# Residue replacements in a minibinder against a peptidoglycan endopeptidase

The target was a peptidoglycan endopeptidase from Verrucomicrobiales.

Target sequence: MLHNGKAIPPRNAPPQVKRAIAAANSLVNKPYRLGGGHRKHYDSHYDCSGSTSFVLKEAGLLTSTRHSKLFLNYGQKGAGDWISVYAKNGHVFMVICGLRFDTTGSGRRGEGPRWRVDGRNARNFLVRHPTGL

Starting minibinder: EELYVEIQVDDELDVDVRARREGGRVRFNVEIEDDRRGSLRLELEAARGAQGRNFTLRVLRQRGSLSASDFEIEVFQGRDPREVEVRVRRRR

Here is the predicted structure of the unmutated complex.
């Protein structure tokens, strides 16, 4: 459920999922920049892989920042019960508790990481998930 | 040498890009799918423009039911020399 552009975690969500949601919420409305989040963990701008890396690192589910291509072998194959990472060469986004977190969305292209209410065709993405989630 | 690519696109587009540096030029293979209108495959060659990080692009090949002229394609050099950003928007 979204409230004022931020997600409210389910009460029964694992701690790592709650941390991931809190981390994602902290990036909402930050602007997009290529390389954002890659040289600094706490940055003023994020790109798709920088924001995905930030969220996973804050949740304890990733140790180092990755470019989009390097998420193709992240964790385990397939959709997760709580967190799914959709990756292809050149783009990555997340679905957390059924909510899409993505730097690309309807309206303005490249406006930055936020919870997106619109759908996205993911047929050319590989889906990965952190182990156990 | 393959480069890291970050892609910014309109939501209705599905775009894949591979980028490889070949000497002083970068070669891009771009695949665009627009579910309602068709698809396009492009081979582009790029060199750094005189004005900063923007690339000057030349279309080497195109295939598909759509044309390169249906899209605005921009390529930017990242601060890391192995990073590029590709932006694709349907031209209106």
């Amino acid at each position: 459920m979204l409230h004022n552009g931020k997600a409210i975690p389910p009460r029964n969500a694992p701690p790592q999922v709650k941390r991931a949601i809190a981390a994602a919420n902290s990036l909402v409305n930050k602007p997009y920049r290529l390389g954002g989040g890659h040289r600094k963990h706490y940055d003023s701008h994020y790109d798709c892989s920088g924001s995905t890396s930030f969220v996973l690192k804050e949740a304890g589910l990733l140790t180092s920042t990755r470019h989009s291509k390097l998420f193709l072998n992240y964790g385990q194959k397939g959709a997760g019960d709580w967190i799914s990472v959709y990756a292809k060469n050149g783009h990555v986004f997340m679905v957390i508790c059924g909510l899409r977190f993505d730097t690309t969305g309807s309206g303005r292209r490249g406006e930055g990481p936020r919870w997106r209410v619109d759908g996205r065709n993911a047929r050319n993405f590989l889906v990965r998930h952190p182990t156990g989630l | 040498e393959e480069l890291y690519v970050e892609i910014q696109v309109d939501d209705e587009l599905d775009v894949d890009v591979r980028a490889r540096r070949e000497g002083g030029r970068v070669r891009f293979n771009v695949e665009i799918e627009d579910d309602r209108r068709g698809s396009l495959r492009l081979e582009l060659e790029a060199a750094r423009g005189a004005q900063g990080r923007n690339f000057t692009l030349r279309v080497l090949r195109q295939r598909g039911s759509l044309s390169a002229s249906d899209f605005e394609i921009e390529v930017f050099q990242g601060r890391d020399p192995r990073e590029v950003e590709v932006r694709v928007r349907r031209r209106r």

All structures and effects were computed rather than measured, with each outcome drawn from a comparison of predicted interfaces.

## Design 1: D11H and D16W

D11H in a binder loop and D16W in strand 2 gave a poorer predicted binder than the parent, meaning the best design so far. Binder D11 had rested against target G105 and hydrogen-bonded to the S106 backbone, while binder D16 only grazed the target. The variant could not be placed reliably, leaving the cause open, and the parent was kept.

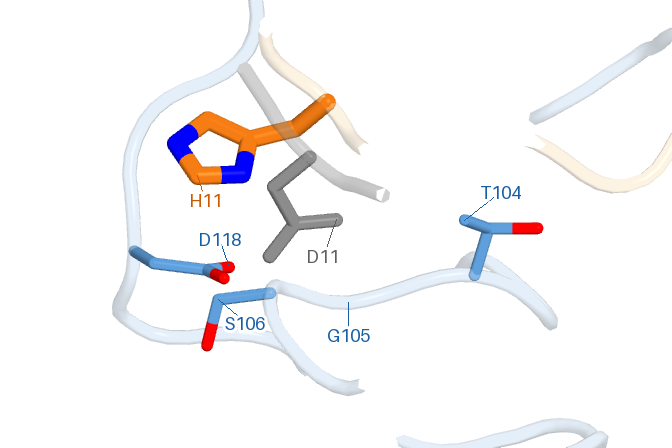
D11H near target T104, G105, S106 and D118, with the old side chain gray, the new one orange and target residues blue. Here and below, any dashes link polar atoms that lie close in one sampled model; only those that persist from model to model count as bonds in the text.

## Design 2: D11H and D16Y

Pairing D11H with D16Y also underperformed in silico, again without a dependable pose. The shared histidine was one suspect, but both rejected designs also put a bulky aromatic at position 16.

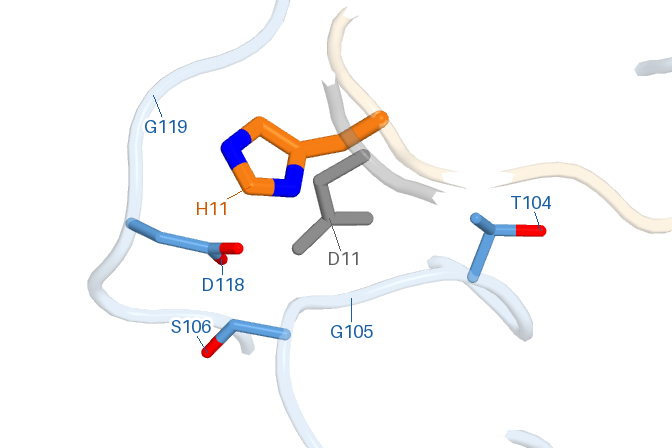
D11H beside target G105, S106, D118 and G119.

## Design 3: E6N and D11E

With E6N in strand 1 and D11E, the modelled interface improved greatly, giving a new parent. Binder E6 had hydrogen-bonded to target S49 and S68 but sat near the negatively charged D47. Neutral N6 bonded instead to target D47 and Y32, plausibly turning repulsion into attraction. Binder E11, one methylene longer than aspartate, reached salt bridges with target R100 and R120, despite acidic neighbors. Either replacement or both could have driven the gain.

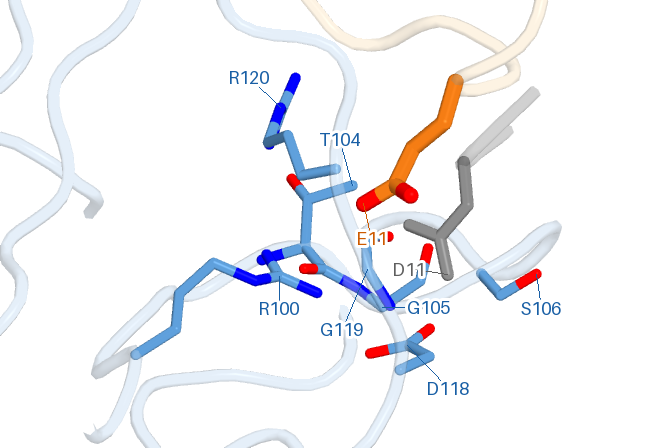
D11E among target R100, T104, G105, D118 and R120.

## Design 4: R18E and E83M

R18E in strand 2 and E83M in strand 7 were together expected to enhance affinity, and were carried forward. Binder M83 gave up glutamate's hydrogen bond to target H67 and lay against L34, G35 and H67, a patch that may suit a flexible nonpolar chain. Binder position 18 only brushed target N89 with either charge.

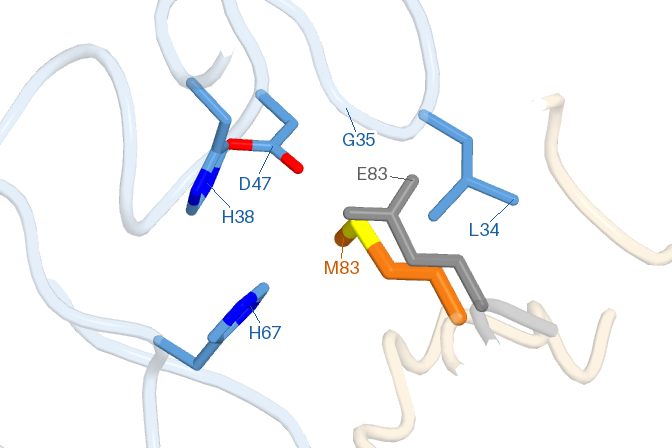
E83M beside target L34, G35 and H67.

## Design 5: N6Y and E85L

Introducing N6Y and, in strand 7, E85L produced a far poorer predicted binder, which was dropped. In the parent, both residues had hydrogen-bonded to target Y32, and binder N6 also to target D47. No trustworthy pose emerged, but leucine's side chain cannot make such a bond, and tyrosine may have been too large for asparagine's site.

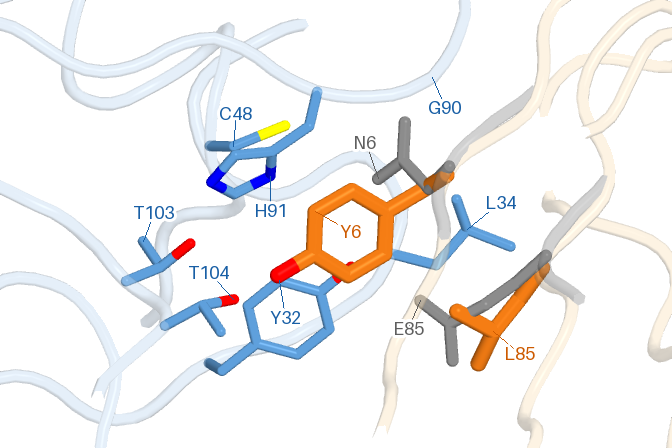
N6Y and E85L overlaid on the parent's pose, near target Y32, L34, C48 and H91.

## Design 6: V9D and D35P

The design with V9D in strand 1 and D35P in a loop outperformed the parent in silico and replaced it. Neither old residue had held a consistent contact. Binder P35 now leaned on target R123, while binder D9 skimmed target K88. Binder Q8 and D14 also gained hydrogen bonds to target Y32 and N121, respectively. Other bonds to target K88 and N124 disappeared, so the benefit may have come from a broader resettling.

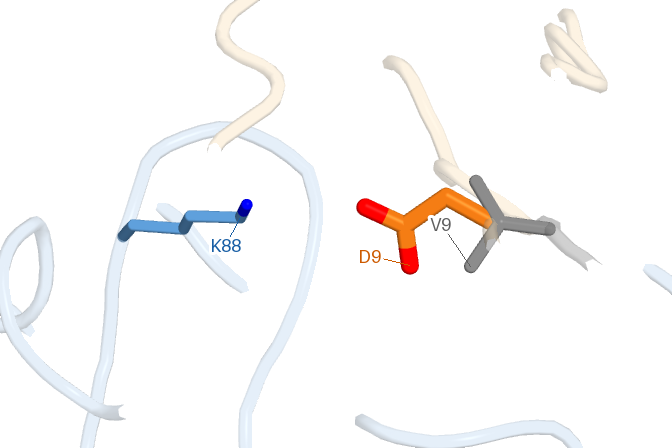
V9D next to target K88.

## Design 7: E2D and D16H

E2D, in the N-terminal loop, and D16H left predicted affinity about level, and the parent stayed. The shorter binder D2 lost the salt bridge to target K69, and binder H16 lay against target N124 where aspartate had hydrogen-bonded. Neither lost interaction appeared essential.

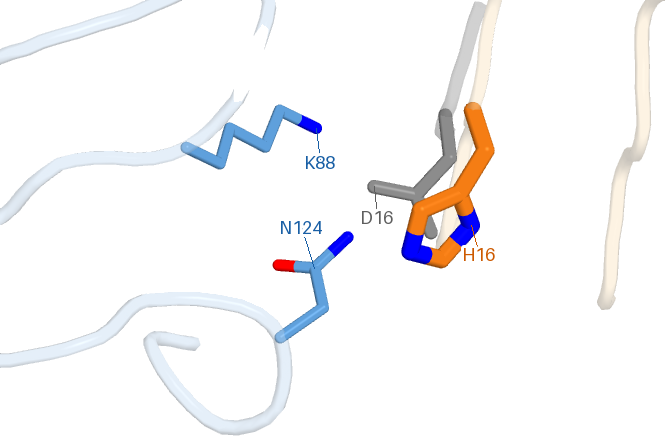
D16H near target K88 and N124.

## Design 8: R79L and E85D

The loop replacement R79L, combined with E85D, was expected neither to help nor to hurt, and was not kept. Leucine removed a positive charge from beside target R33 but also gave up that contact. Binder D85 retained the hydrogen bond to target Y32 without packing against it. Small gains and losses may have cancelled.

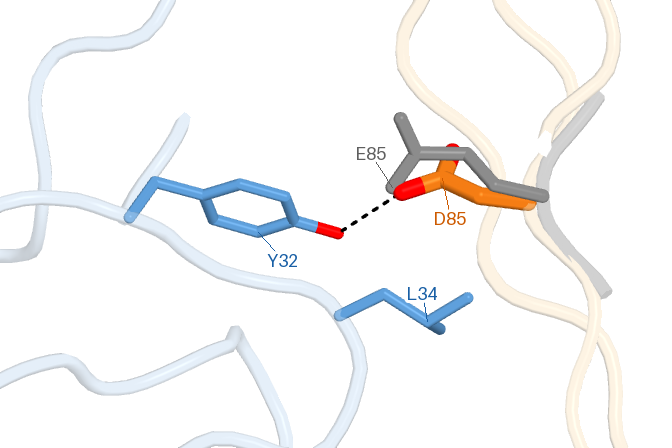
E85D beside target Y32 and L34.

## Design 9: Y4R and V15A

The modelled interface deteriorated sharply with Y4R in a loop and V15A in strand 2, and both were discarded. No reliable pose was found. Binder Y4 had rested on target H67 and K69, where arginine might be repelled by the lysine. Binder V15 had bonded to target K88 and N124 through its backbone. Alanine keeps those atoms but favors strands less, so any harm from it was probably indirect.

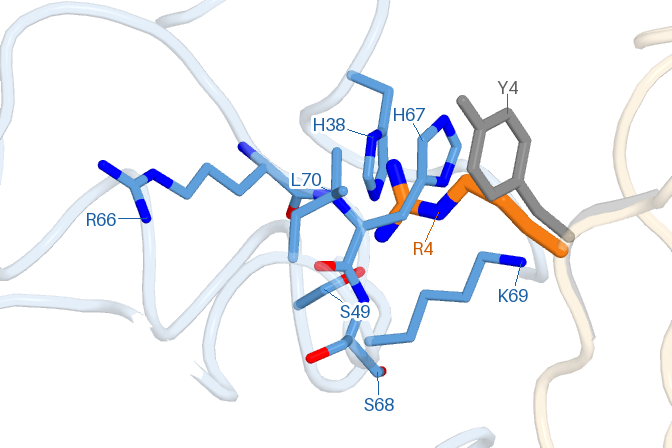
Y4R superimposed on the parent's pose, near target R66, H67 and K69.

## Design 10: E2Y and V84M

E2Y with V84M in strand 7 was expected to reduce affinity greatly, so the parent remained. Tyrosine could not keep the salt bridge to target K69, although design 7 had tolerated that loss. Binder V84 had scarcely met target L34. With the variant's placement uncertain, the contacts did not explain the drop.

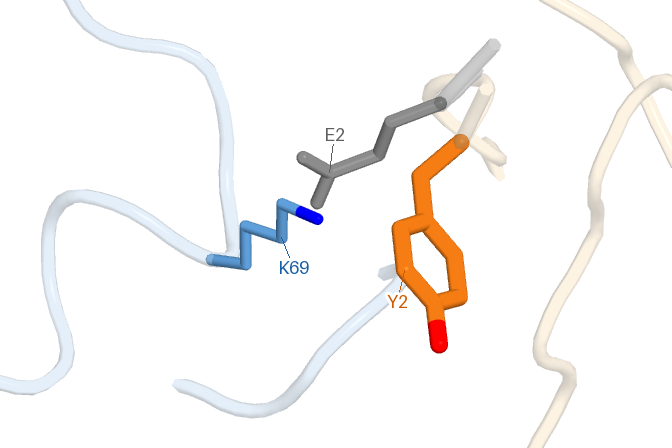
E2Y laid onto the parent's pose beside target K69.

## Design 11: N6H and D14Y

N6H with D14Y in strand 2 underperformed in silico and was set aside. Binder H6 still hydrogen-bonded to target D47, but no longer to Y32. Binder Y14 kept the bond to target N121 but, being uncharged, lost the salt bridge to R123. A new bridge from binder E33 to that arginine apparently did not compensate.

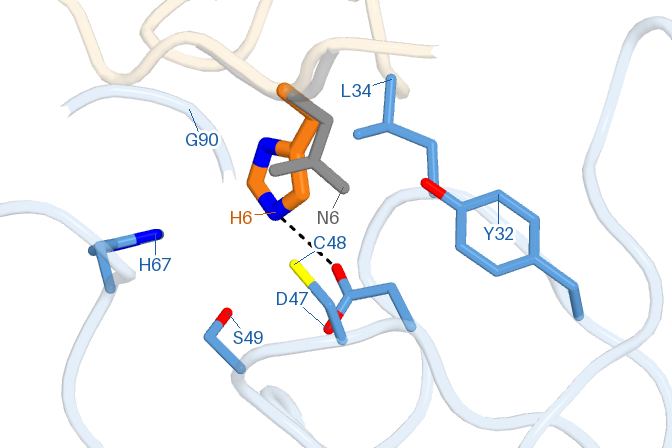
N6H among target Y32, L34, D47 and H67.

## Design 12: V5L, D14N, V15M and P35I

Combining V5L in strand 1 with D14N, V15M and P35I gave a comparable predicted binder, which was not adopted. Binder L5 added packing against target N89 and G90. Binder positions 14 and 35 let go of target R123, which paired with binder E33 instead. Methionine preserved the backbone bonds of position 15, suggesting that valine itself was not required.

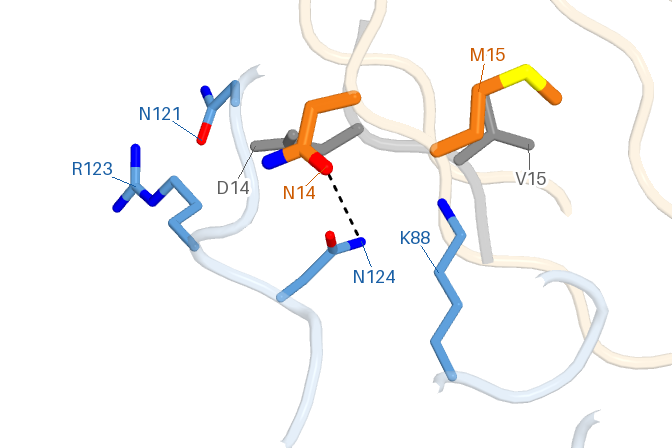
D14N and V15M near target K88, N121, R123 and N124.

## Design 13: V5T, E12N, L13S and V15D

Together, V5T, E12N, L13S and V15D were expected to hurt severely, and none was retained. The complex had no well-defined arrangement. Binder V5 and loop residues E12 and L13 had made only glancing contacts, whereas binder V15 had bonded to target K88 and N124. Making three hydrophobic residues polar may have unsettled the binder's own strands.

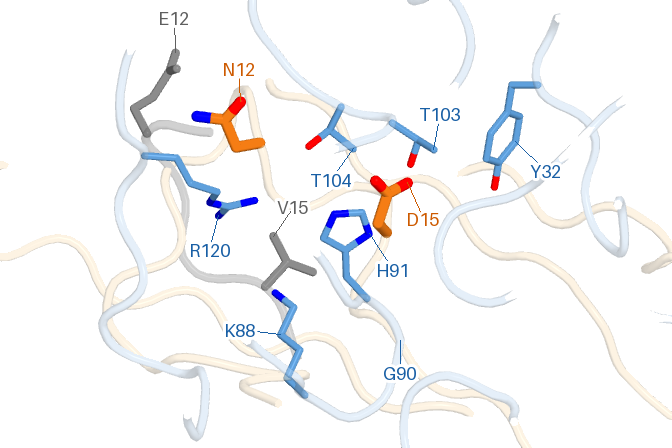
V15D and E12N overlaid on the parent's pose, with target K88, G90, H91 and R120.

## Design 14: Y4Q, E11A, L13Q and P35E

The loop replacements Y4Q, E11A, L13Q and P35E heavily underperformed in silico and were rejected. Alanine could not maintain the salt bridge to target R100, and the binder also lost the rings that had rested on target H67, K69 and R123. With four changes and no credible pose, the blame could not be divided.

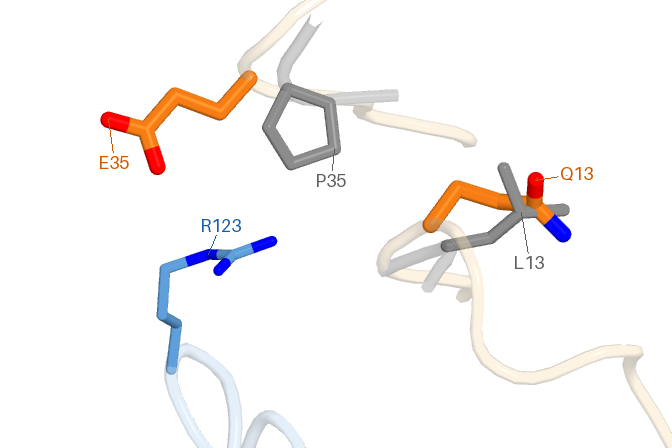
P35E and L13Q placed on the parent's pose, with target R123.

## Design 15: I7A and E11D

I7A in strand 1 with the reversion E11D was expected to reduce affinity, and the parent stood. Binder A7 kept the backbone-to-backbone hydrogen bond with target G90. Binder D11, however, lost the salt bridge to target R100 and the hydrogen bond to T104, merely grazing S106 to R108. This suggested that reach mattered as well as charge, although losing isoleucine may have contributed.

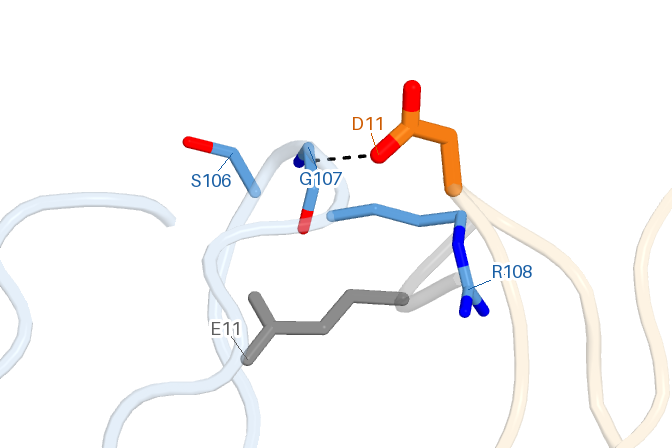
E11D with the parent laid onto the new pose, near target S106, G107 and R108.

## Design 16: N6W and E11N

N6W and E11N yielded a much poorer predicted binder and went no further. No convincing pose was obtained. Tryptophan probably could not fit where asparagine had linked target Y32 and D47, and neutral binder N11 could not form a salt bridge with target R100.

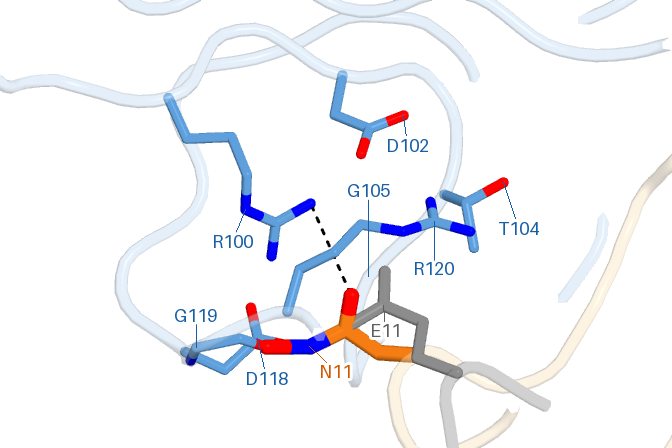
E11N among target R100, D102, T104 and R120.

## Design 17: Y4P and R36D

With the loop replacements Y4P and R36D, the modelled interface improved, and this design became the parent. Binder P4 still sat against target H67, so an aromatic ring was apparently unnecessary. Position 36 had no lasting target contact before or after. Elsewhere, binder D80 gained a salt bridge to target R39, and binder R79 no longer lay near the like-charged target R33, hinting at an indirect benefit.

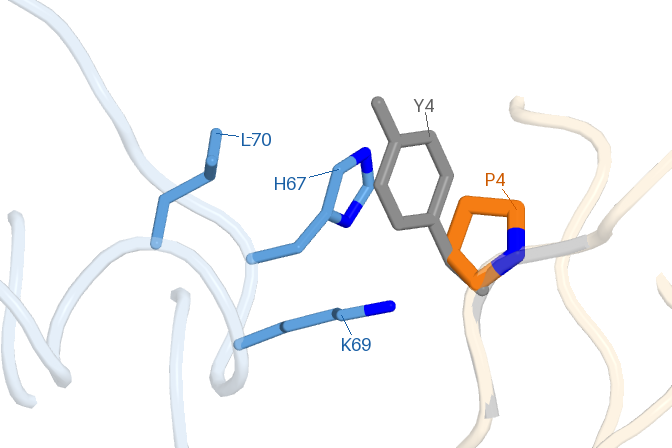
Y4P beside target H67, K69 and L70.

## Design 18: Q8M, L13D, A47P and R79L

Q8M, L13D, A47P and R79L made a better predicted binder, and all were carried forward. In strand 1, binder M8 kept the packing on target Y32 and extended it to E111. Binder V15 also regained its backbone bond to target N124. Binder D13 remained peripheral, and neither P47 in strand 4 nor L79 held a target contact. Methionine offered the most direct explanation but was not tested alone.

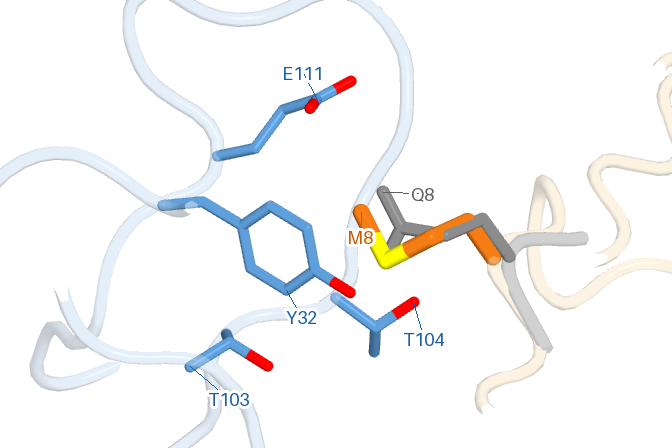
Q8M near target Y32, T103, T104 and E111.

## Design 19: E2Q, M8I, D10Q and V15Q

After E2Q, M8I, D10Q and V15Q, the modelled interface deteriorated greatly, and the parent was retained. The variant had no dependable pose. Binder Q2 lacked the charge to pair with target K69, and branched I8 may have fitted poorly against target Y32. The binder's loop residue D10 had only brushed target S106. A polar residue at position 15 was again a suspect.

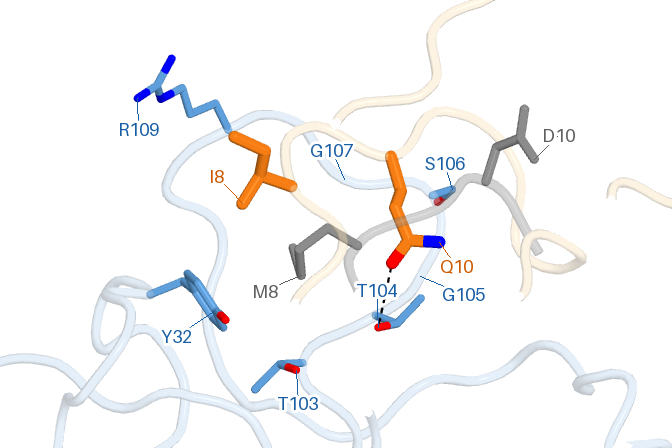
M8I and D10Q near target Y32, T104, S106 and R109.

## What this target wants from a binder

Design 18 was the best overall, a far better predicted binder than the start, with a confidently modelled interface.

Its sequence: EELPVNIMDDEEDDVDVEARREGGRVRFNVEIEDPDRGSLRLELEAPRGAQGRNFTLRVLRQRGSLSASDFEIEVFQGLDPRMVEVRVRRRR

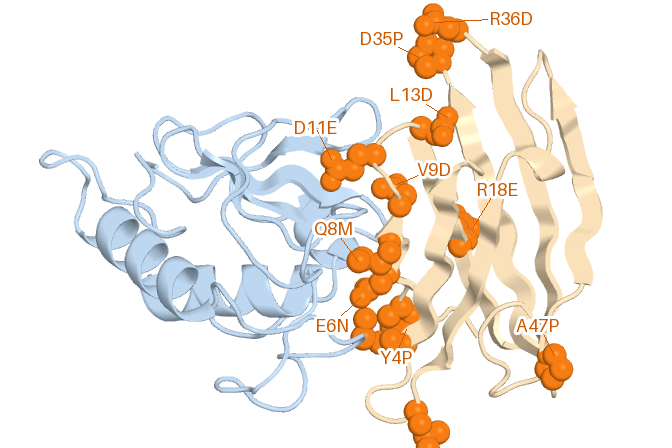
The final complex, with the target pale blue, the binder pale orange and side chains that differ from the start as orange spheres.

The predictions favored a compact, neutral asparagine at binder position 6, hydrogen-bonding to target Y32 and D47, and a glutamate at position 11, long enough to reach target R100. Around these, they favored methionine at binder position 8 against target Y32 and E111, methionine at 83 against target L34 and H67, and prolines at 4 and 35 against target H67 and R123, respectively.

Binder I7, V15 and V17 supplied backbone hydrogen bonds to target K88 to G90, and position 15 appeared to need a sizeable hydrophobic side chain such as valine or methionine. Acidic binder E2, D14 and D80 paired with target K69, R123 and R39, though not every bridge seemed essential. Binder R87 paired with target E111, and either acid at binder position 85 could hydrogen-bond to target Y32.

The predictions disfavored designs with aromatic rings at binder position 6, shorter or uncharged residues at 11, alanine or polar residues at 15, and arginine or glutamine at 4. Because replacements always came in groups, each single-position preference remains an inference.